Designing a minibinder against a plant ACT-like domain

The starting design is a 64-residue minibinder that lays a strand and a helix against its target, a plant bHLH transcription factor ACT-like domain-containing protein.

Target sequence: MMSSRERKKAAALQEKLQILRSITHSHALSNTSIIMDASKYIKELKQKVVRLNQEIACAQDALRQNRVTVETLGHGFLVNVFSGKSCPGLLVSILEAFDELGLSVLEATASCTDTFRLEAIGSENLMEKVDEHVVKQAVLRAIRSCSGSGGDHHDDDDDDDDDDE

Starting design: SRRERYRASYTVTQPSPGGRRRRERAEVESSVEGARLPLELADRIERSGAPSWSFHIRLIEEEQ

Computed backbone of the complex, before any changes:
């Protein structure tokens, strides 16, 4: 038997669920199914954000003519970087990425004019094996983070809340 | 130990009054704690503000 207060809470819940159903374009009829559809919609939106950010990053790389190659050499990597538009701090950013990955520099040659070039050999730390693709992505992130001004990813976040039920 | 010896050289080219370019060159051979010499030299080049530069570094031996 429901009290008057319980009936008002149930009505308020139903109203909020109908709003959620409308916003998420759910055709579900049950409260549980509406919530499940909303969760799926949120995951789809998060995936779209990831894809769009990747597309922006690729377009920025193309505009800047950024190229990164990584070759595995025994217990280390040969890394080649080219950026068609140099930016302040790029060399530091790349070397910091090596440090974060636990790679020790065995040899490096770099130059900067209007463009940036780097060729480096990094040695793996015995404590951690690093995948070639991880190295390449870390260097690309360093370039993207360093690249000047208008190409930066905007902080459009308030903090992501990725608590799932 | 984490002591590593590096041989490094760098050249920075800066504009000067009158449109000429000034070129500075340095060679460094140092044993520093950990693998920080490459980062230290990169930071030095960055602080110079030079519009063009070149940089080379090679590990020559590791101290035990």
């Amino acid at each position: 038997m429901m009290s008057s207060r319980e009936r008002k809470k149930a009505a308020a819940l139903q109203e909020k669920l109908q709003i959620l159903r409308s916003i998420t374009h759910s055709h579900a009829l049950s409260n549980t199914s509406i919530i499940m559809d909303a969760s799926k919609y949120i995951k789809e939106l998060k995936q779209k954000v990831v894809r769009l950010n990747q597309e922006i990053a690729c377009a920025q790389d193309a505009l800047r003519q950024n190229r990164v190659t990584v070759e595995t050499l025994g217990h280390g990597f040969l890394v080649n970087v080219f950026s068609g538009k140099s930016c302040p701090g790029l060399l530091v950013s790349i070397l910091e990425a090596f440090d974060e990955l636990g790679l020790s520099v065995l040899e490096a040659t770099a130059s900067c004019t209007d463009t940036f070039r780097l060729e480096a050999i990094g040695s793996e730390n015995l404590m951690e094996k690093v995948d070639e693709h991880v190295v390449k992505q870390a260097v690309l992130r360093a370039i993207r983070s360093c690249s000047g001004s208008g190409g930066d990813h905007h902080d459009d976040d308030d903090d992501d809340d990725d608590d799932d039920e | 130990s984490r002591r590593e010896r590096y041989r490094a050289s760098y050249t920075v080219t800066q504009p000067s009054p009158g449109g000429r370019r000034r070129r500075e060159r340095a060679e460094v051979e140092s044993s520093v704690e950990g693998a920080r010499l490459p980062l230290e030299l990169a930071d030095r080049i960055e602080r110079s503000g030079a519009p063009s530069w070149s940089f080379h570094i090679r590990l020559i031996e590791e101290e035990q």

Target residues discussed here are numbered 88 or above; lower numbers belong to the binder. The binder's third strand pairs with a target strand, with Trp53, Phe55, Ile57 and Leu59 making backbone hydrogen bonds to Cys112, Ala110, Ala108 and Leu106, respectively. Alongside, Leu39, Ala42 and Glu46 of the binder's helix meet a target helix and the loop before it. All structures and binding effects described here are computed predictions rather than measurements.

1. What happens with E46L in the helix and F55N in the pairing strand? The variant is predicted to bind more weakly. Leu46 gains contact with Pro88 but gives up a hydrogen bond to the Gly89 backbone. Asn55 keeps the strand pairing but no longer touches Leu91, and a polar amide probably suits that nonpolar neighbor poorly.

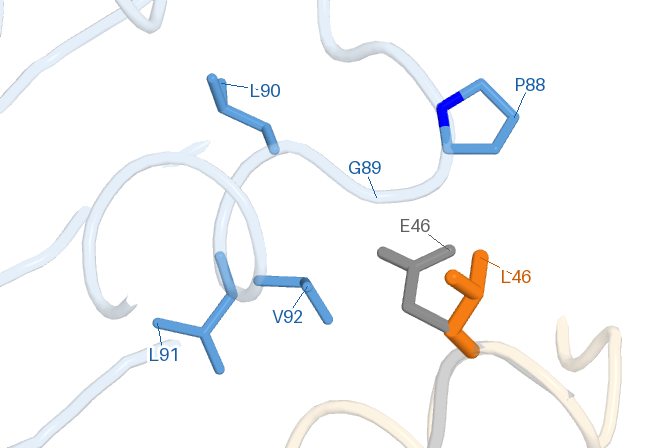
E46L beside target residues Pro88 to Val92, with the old side chain gray, the new one orange and the target residues blue. Only one of the repeated predictions is pictured each time, with dashes for its possible hydrogen bonds; the text counts only contacts that most of the models share.

2. What if two side chains shrink, through E46G and L59V? The pair is predicted to be tolerated, with little change. Gly46 loses the contacts with Gly89 and Val92, while Val59 still pairs with and touches Leu106. The glutamate's hydrogen bond therefore looks dispensable.

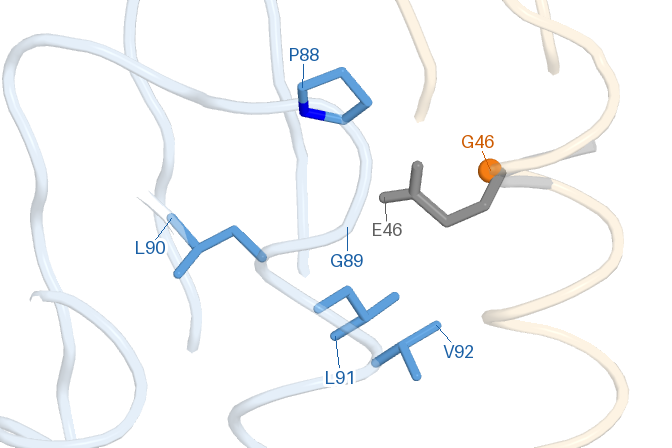
E46G with target residues Pro88 to Val92.

3. And if two grow, through P51W in a loop and L59F in the strand? Predicted binding is about the same. Trp51 only grazes Cys112 and Thr113, as proline does, and Phe59 keeps leucine's contacts with Leu106. The added bulk finds no new partner.

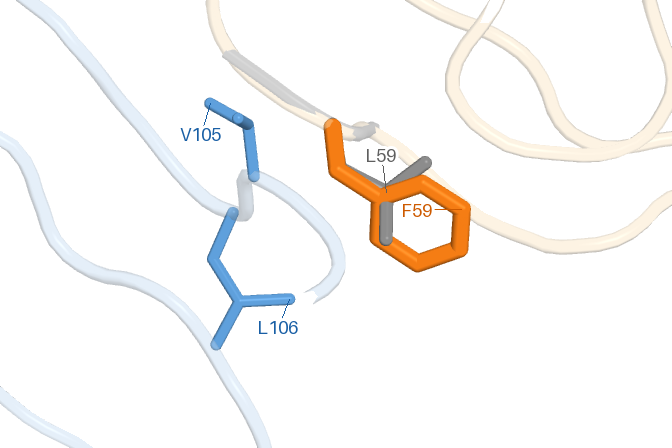
L59F beside target Val105 and Leu106.

4. How does the design respond to G19S in the second strand, together with I57L? These mutations are predicted to weaken binding. Position 19 has no lasting target contact either way. Leu57 keeps its backbone bond to Ala108 but stops resting against it, and His56 loses its hydrogen bond to that residue. Isoleucine branches at the beta carbon, a shape that favors strands and may matter here.

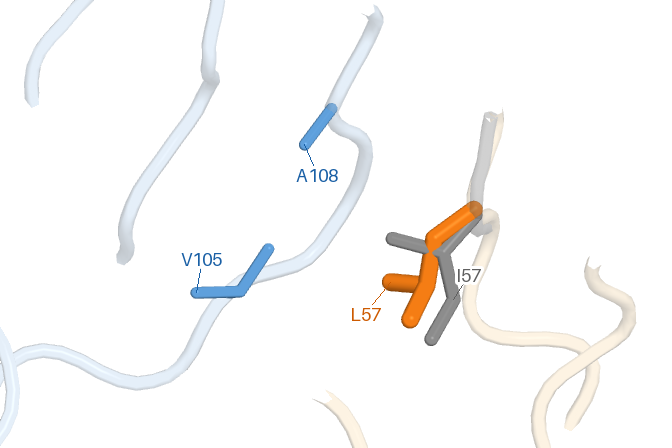
I57L beside target Val105 and Ala108.

5. What follows from combining A42K and L59A? This variant is predicted to bind far more weakly. Ala42 nestles against Leu91 and Val92, whereas Lys42 reaches only Val92, and Leu39 shifts from Leu95 and Glu96 to Val92. Ala59 keeps its Leu106 contacts, so the likelier cause is a long, charged lysine displacing the helix from a nonpolar surface.

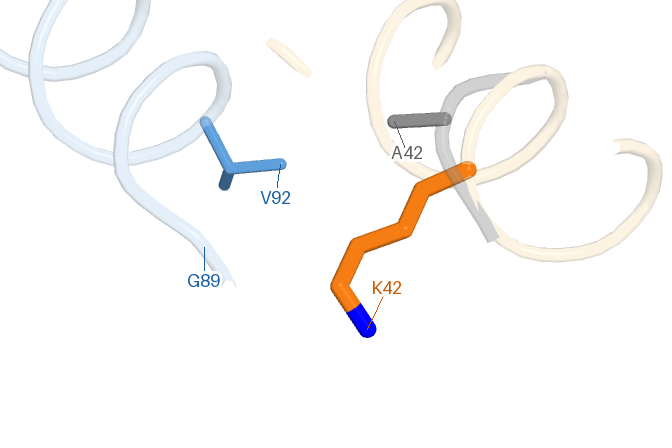
A42K near target Gly89 and Val92, with the old binder overlaid on the new pose.

6. What about uncharged bulk on the helix, with P38W and A42M? The calculation disfavors it. Trp38 adds Leu95 to proline's contact with Val105, and Met42 retains Leu91 and Val92. However, Leu39 leaves Leu95 and Glu96, and Glu46 leaves Val92, suggesting that the larger side chains prop the helices apart.

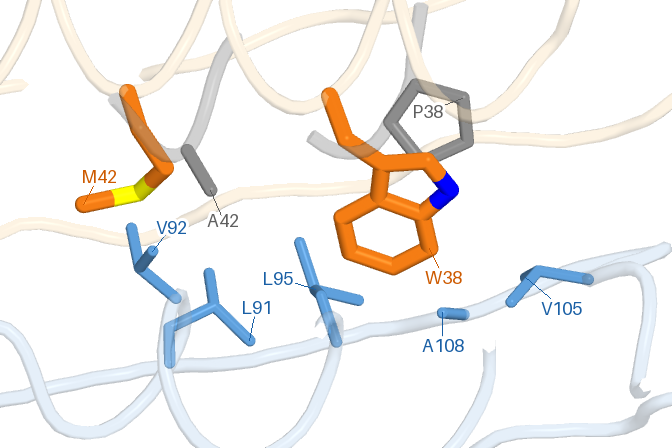
A42M and P38W among target Leu91, Val92, Leu95, Val105 and Ala108.

7. Suppose Y6S, in the first strand, accompanies F55N? The combination is predicted to be severely damaging. The binder can no longer be placed reliably, so its new contacts are unknown. In the starting design, Tyr6 hydrogen-bonds to the Val105 backbone and Phe55 touches Leu91, so two supports may be going at once.

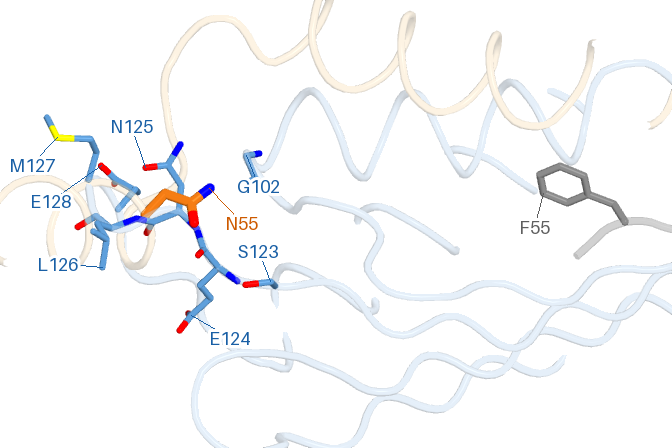
F55N overlaid on the earlier design's pose, with target Gly102 and Ser123 to Glu128 drawn.

8. How do Y6N and F55E fare at the same positions? They too are predicted to weaken binding greatly, again leaving the binder's placement uncertain. Burying a glutamate beside Leu91 would plausibly be costly, but that cannot be separated from the loss of tyrosine.

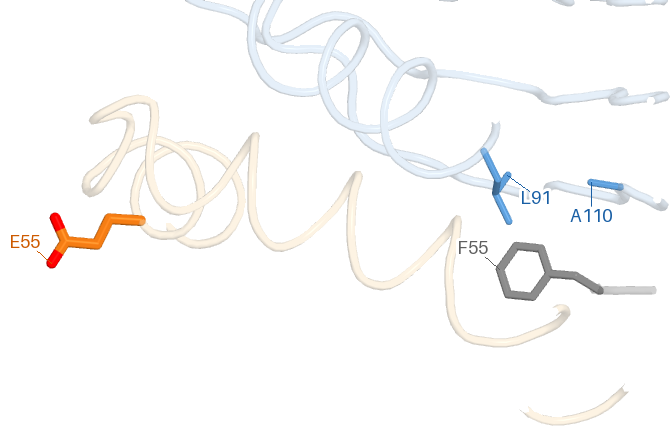
F55E overlaid on the earlier design's pose, beside target Leu91 and Ala110.

9. What do Y6L and A42G do together? They are predicted to be tolerated, without a clear gain. Leu6 exchanges the Val105 hydrogen bond for contact with Leu106, and Gly42 only brushes Leu91 and Val92. The pairing strand loses contacts with Glu107 and Ala108, perhaps offset as Pro38 reaches Leu95 and Leu39 reaches Asp99.

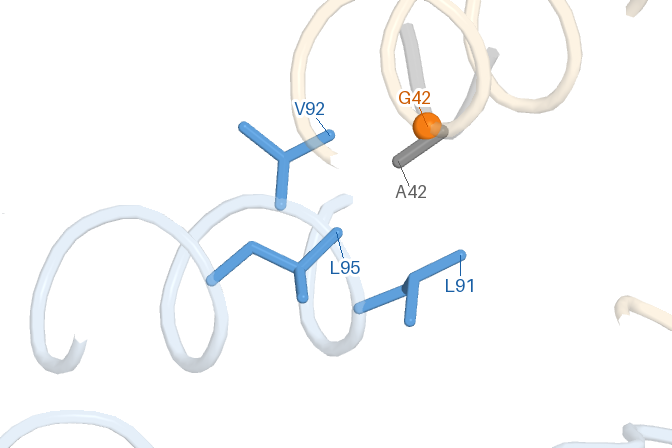
A42G facing target Leu91, Val92 and Leu95.

10. Where does V32E, in the second strand, lead when paired with F55L? The variant is predicted to bind more tightly and replaces the starting design as the best design so far, so both mutations carry forward. Position 32 makes no stable target contact before or after. Leu55 keeps the Ala110 backbone bond but loses Leu91. Tyr6 gains contact with Val105, while some contacts with Val92 and Ala108 disappear. These changes do not readily explain the improvement.

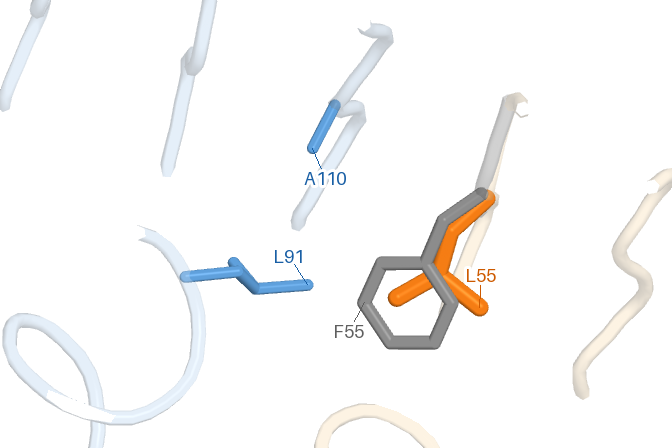
F55L beside target Leu91 and Ala110.

11. From this new base, what is the effect of P38F and L55H? The pair is strongly disfavored by the calculation. Phe38 extends beyond Val105 to Leu95 and Ala108, but Ala42 loses Val92 and Glu46 loses Pro88. His55 keeps the Ala110 bond. Either bulk at 38 unseating the helix or a polar ring at 55 could be responsible.

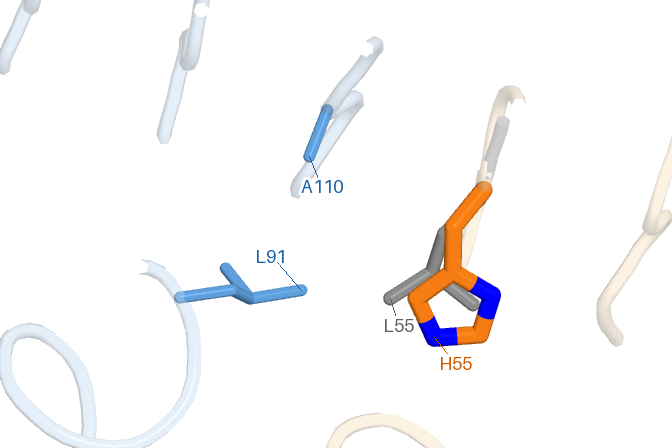
L55H beside target Leu91 and Ala110.

12. How about A42V with P51T? Predicted binding hardly changes, and neither mutation is kept. Val42 holds alanine's contacts with Leu91 and Val92, and Thr51 stays at the fringe. The helix trades some contacts, with Leu37 replacing Pro38 against Val105, so modest growth at 42 seems to be accommodated.

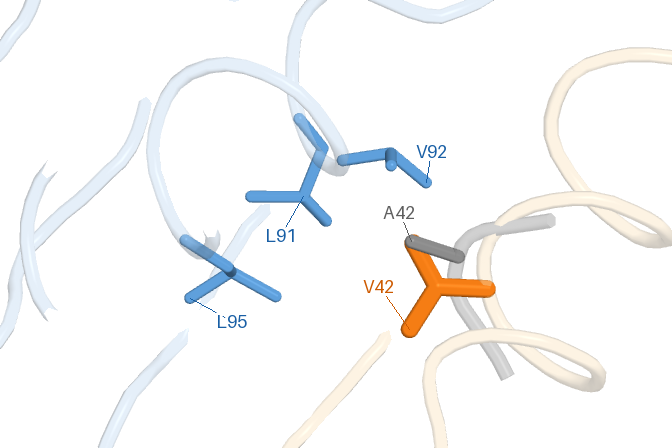
A42V facing target Leu91, Val92 and Leu95, with the old binder overlaid on the new pose.

13. What comes of W53K and I57V, both in the pairing strand? They are predicted to weaken binding. Trp53 spreads across Leu91, Ala110, Ser111, Cys112 and Phe116, while Lys53 retains only Cys112. Val57 preserves the Ala108 backbone bond. A slender, charged chain probably cannot replace the broad ring over this largely nonpolar patch.

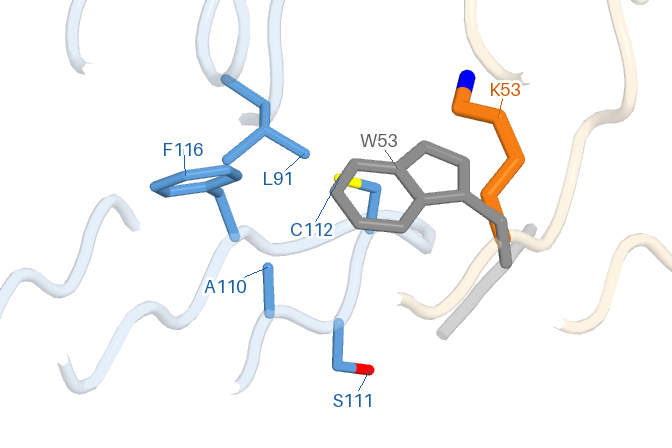
W53K among target Leu91, Ala110, Ser111, Cys112 and Phe116.

14. And if I57V comes with P51V instead? This variant is predicted to be tolerated, roughly matching the best design so far without replacing it. Val51 just skims Thr113, and Val57, beta-branched like isoleucine, keeps its bond to Ala108 and now leans on it too. That points to W53K as the source of the previous loss.

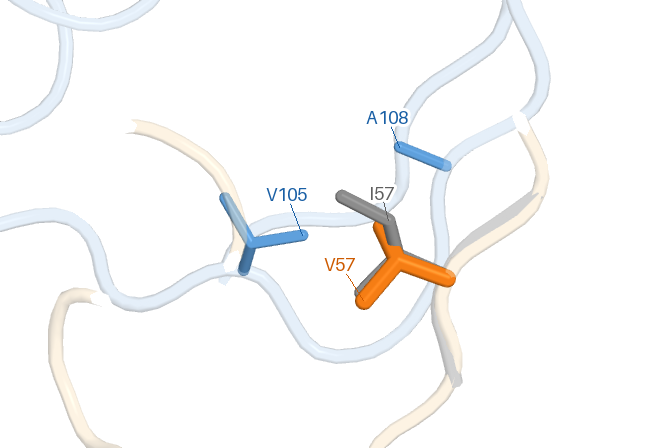
I57V beside target Val105 and Ala108.

15. What results from A35L, in the loop before the helix, plus E46F? The mutations are predicted to strengthen binding, and both join the best design so far. Where alanine has no lasting contact, Leu35 reaches Phe98, Asp99 and Val105. Phe46 lies against Pro88 and Gly89 without glutamate's hydrogen bond. Pro38 leaves Val105, while new hydrogen bonds link Glu4 to Ser104 and His56 to Glu107. Extra nonpolar burial is a plausible cause, though neither mutation is tested alone.

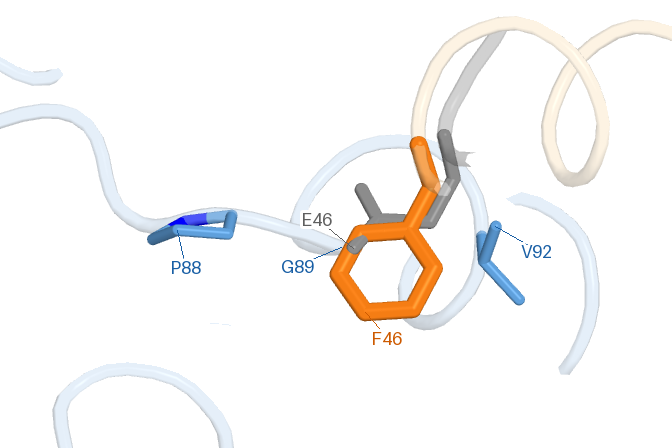
E46F beside target Pro88, Gly89 and Val92.

16. How does that design take A42M and L55W? It is predicted to bind far more weakly. Trp55 adds side-chain contacts with Leu91, Leu95, Ala108 and Ala110, and Met42 retains Leu91 and Val92. Yet Leu35 loses Phe98, Leu39 loses Glu96 and Phe46 loses Gly89. Overfilling the center may loosen the edges.

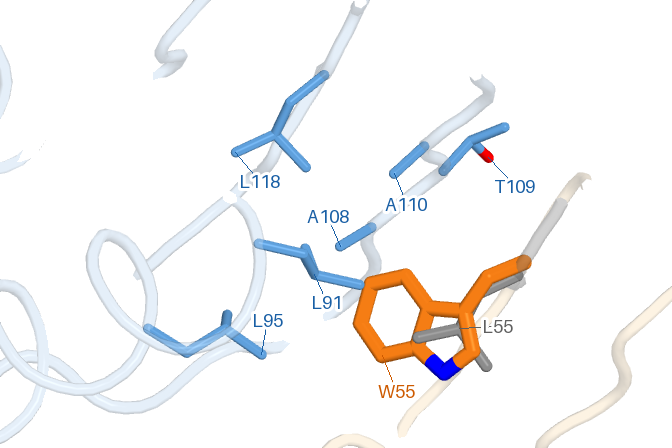
L55W among target Leu91, Leu95, Ala108, Thr109, Ala110 and Leu118.

The best design overall is variant 15, which carries V32E, A35L, E46F and F55L. It is predicted to bind more tightly than the starting design, with a confidently modelled interface.

Final design: SRRERYRASYTVTQPSPGGRRRRERAEVESSEEGLRLPLELADRIFRSGAPSWSLHIRLIEEEQ

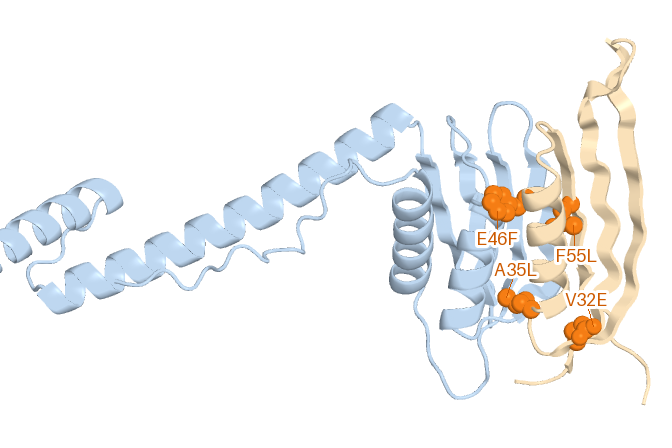
The final complex, with the target pale blue, the binder pale orange and side chains that differ from the start as orange spheres.

What, then, does this target want? The predictions favor a binder strand paired along target Leu106 to Cys112, with tryptophan at 53, a medium-sized nonpolar residue such as leucine at 55, and beta-branched isoleucine or valine at 57. Position 59 accepts several nonpolar side chains, and 51 is permissive. Around the helix, they favor Leu39 against Leu95 and Glu96, a small residue at 42, and Leu35 together with Phe46. Tyrosine or leucine serves at 6. Because the mutations come in pairs, the cautions are inferences: avoid lysine at 53, leucine at 57, bulk at 38, long side chains at 42, and tryptophan or polar residues at 55, especially when 6 also becomes small and polar.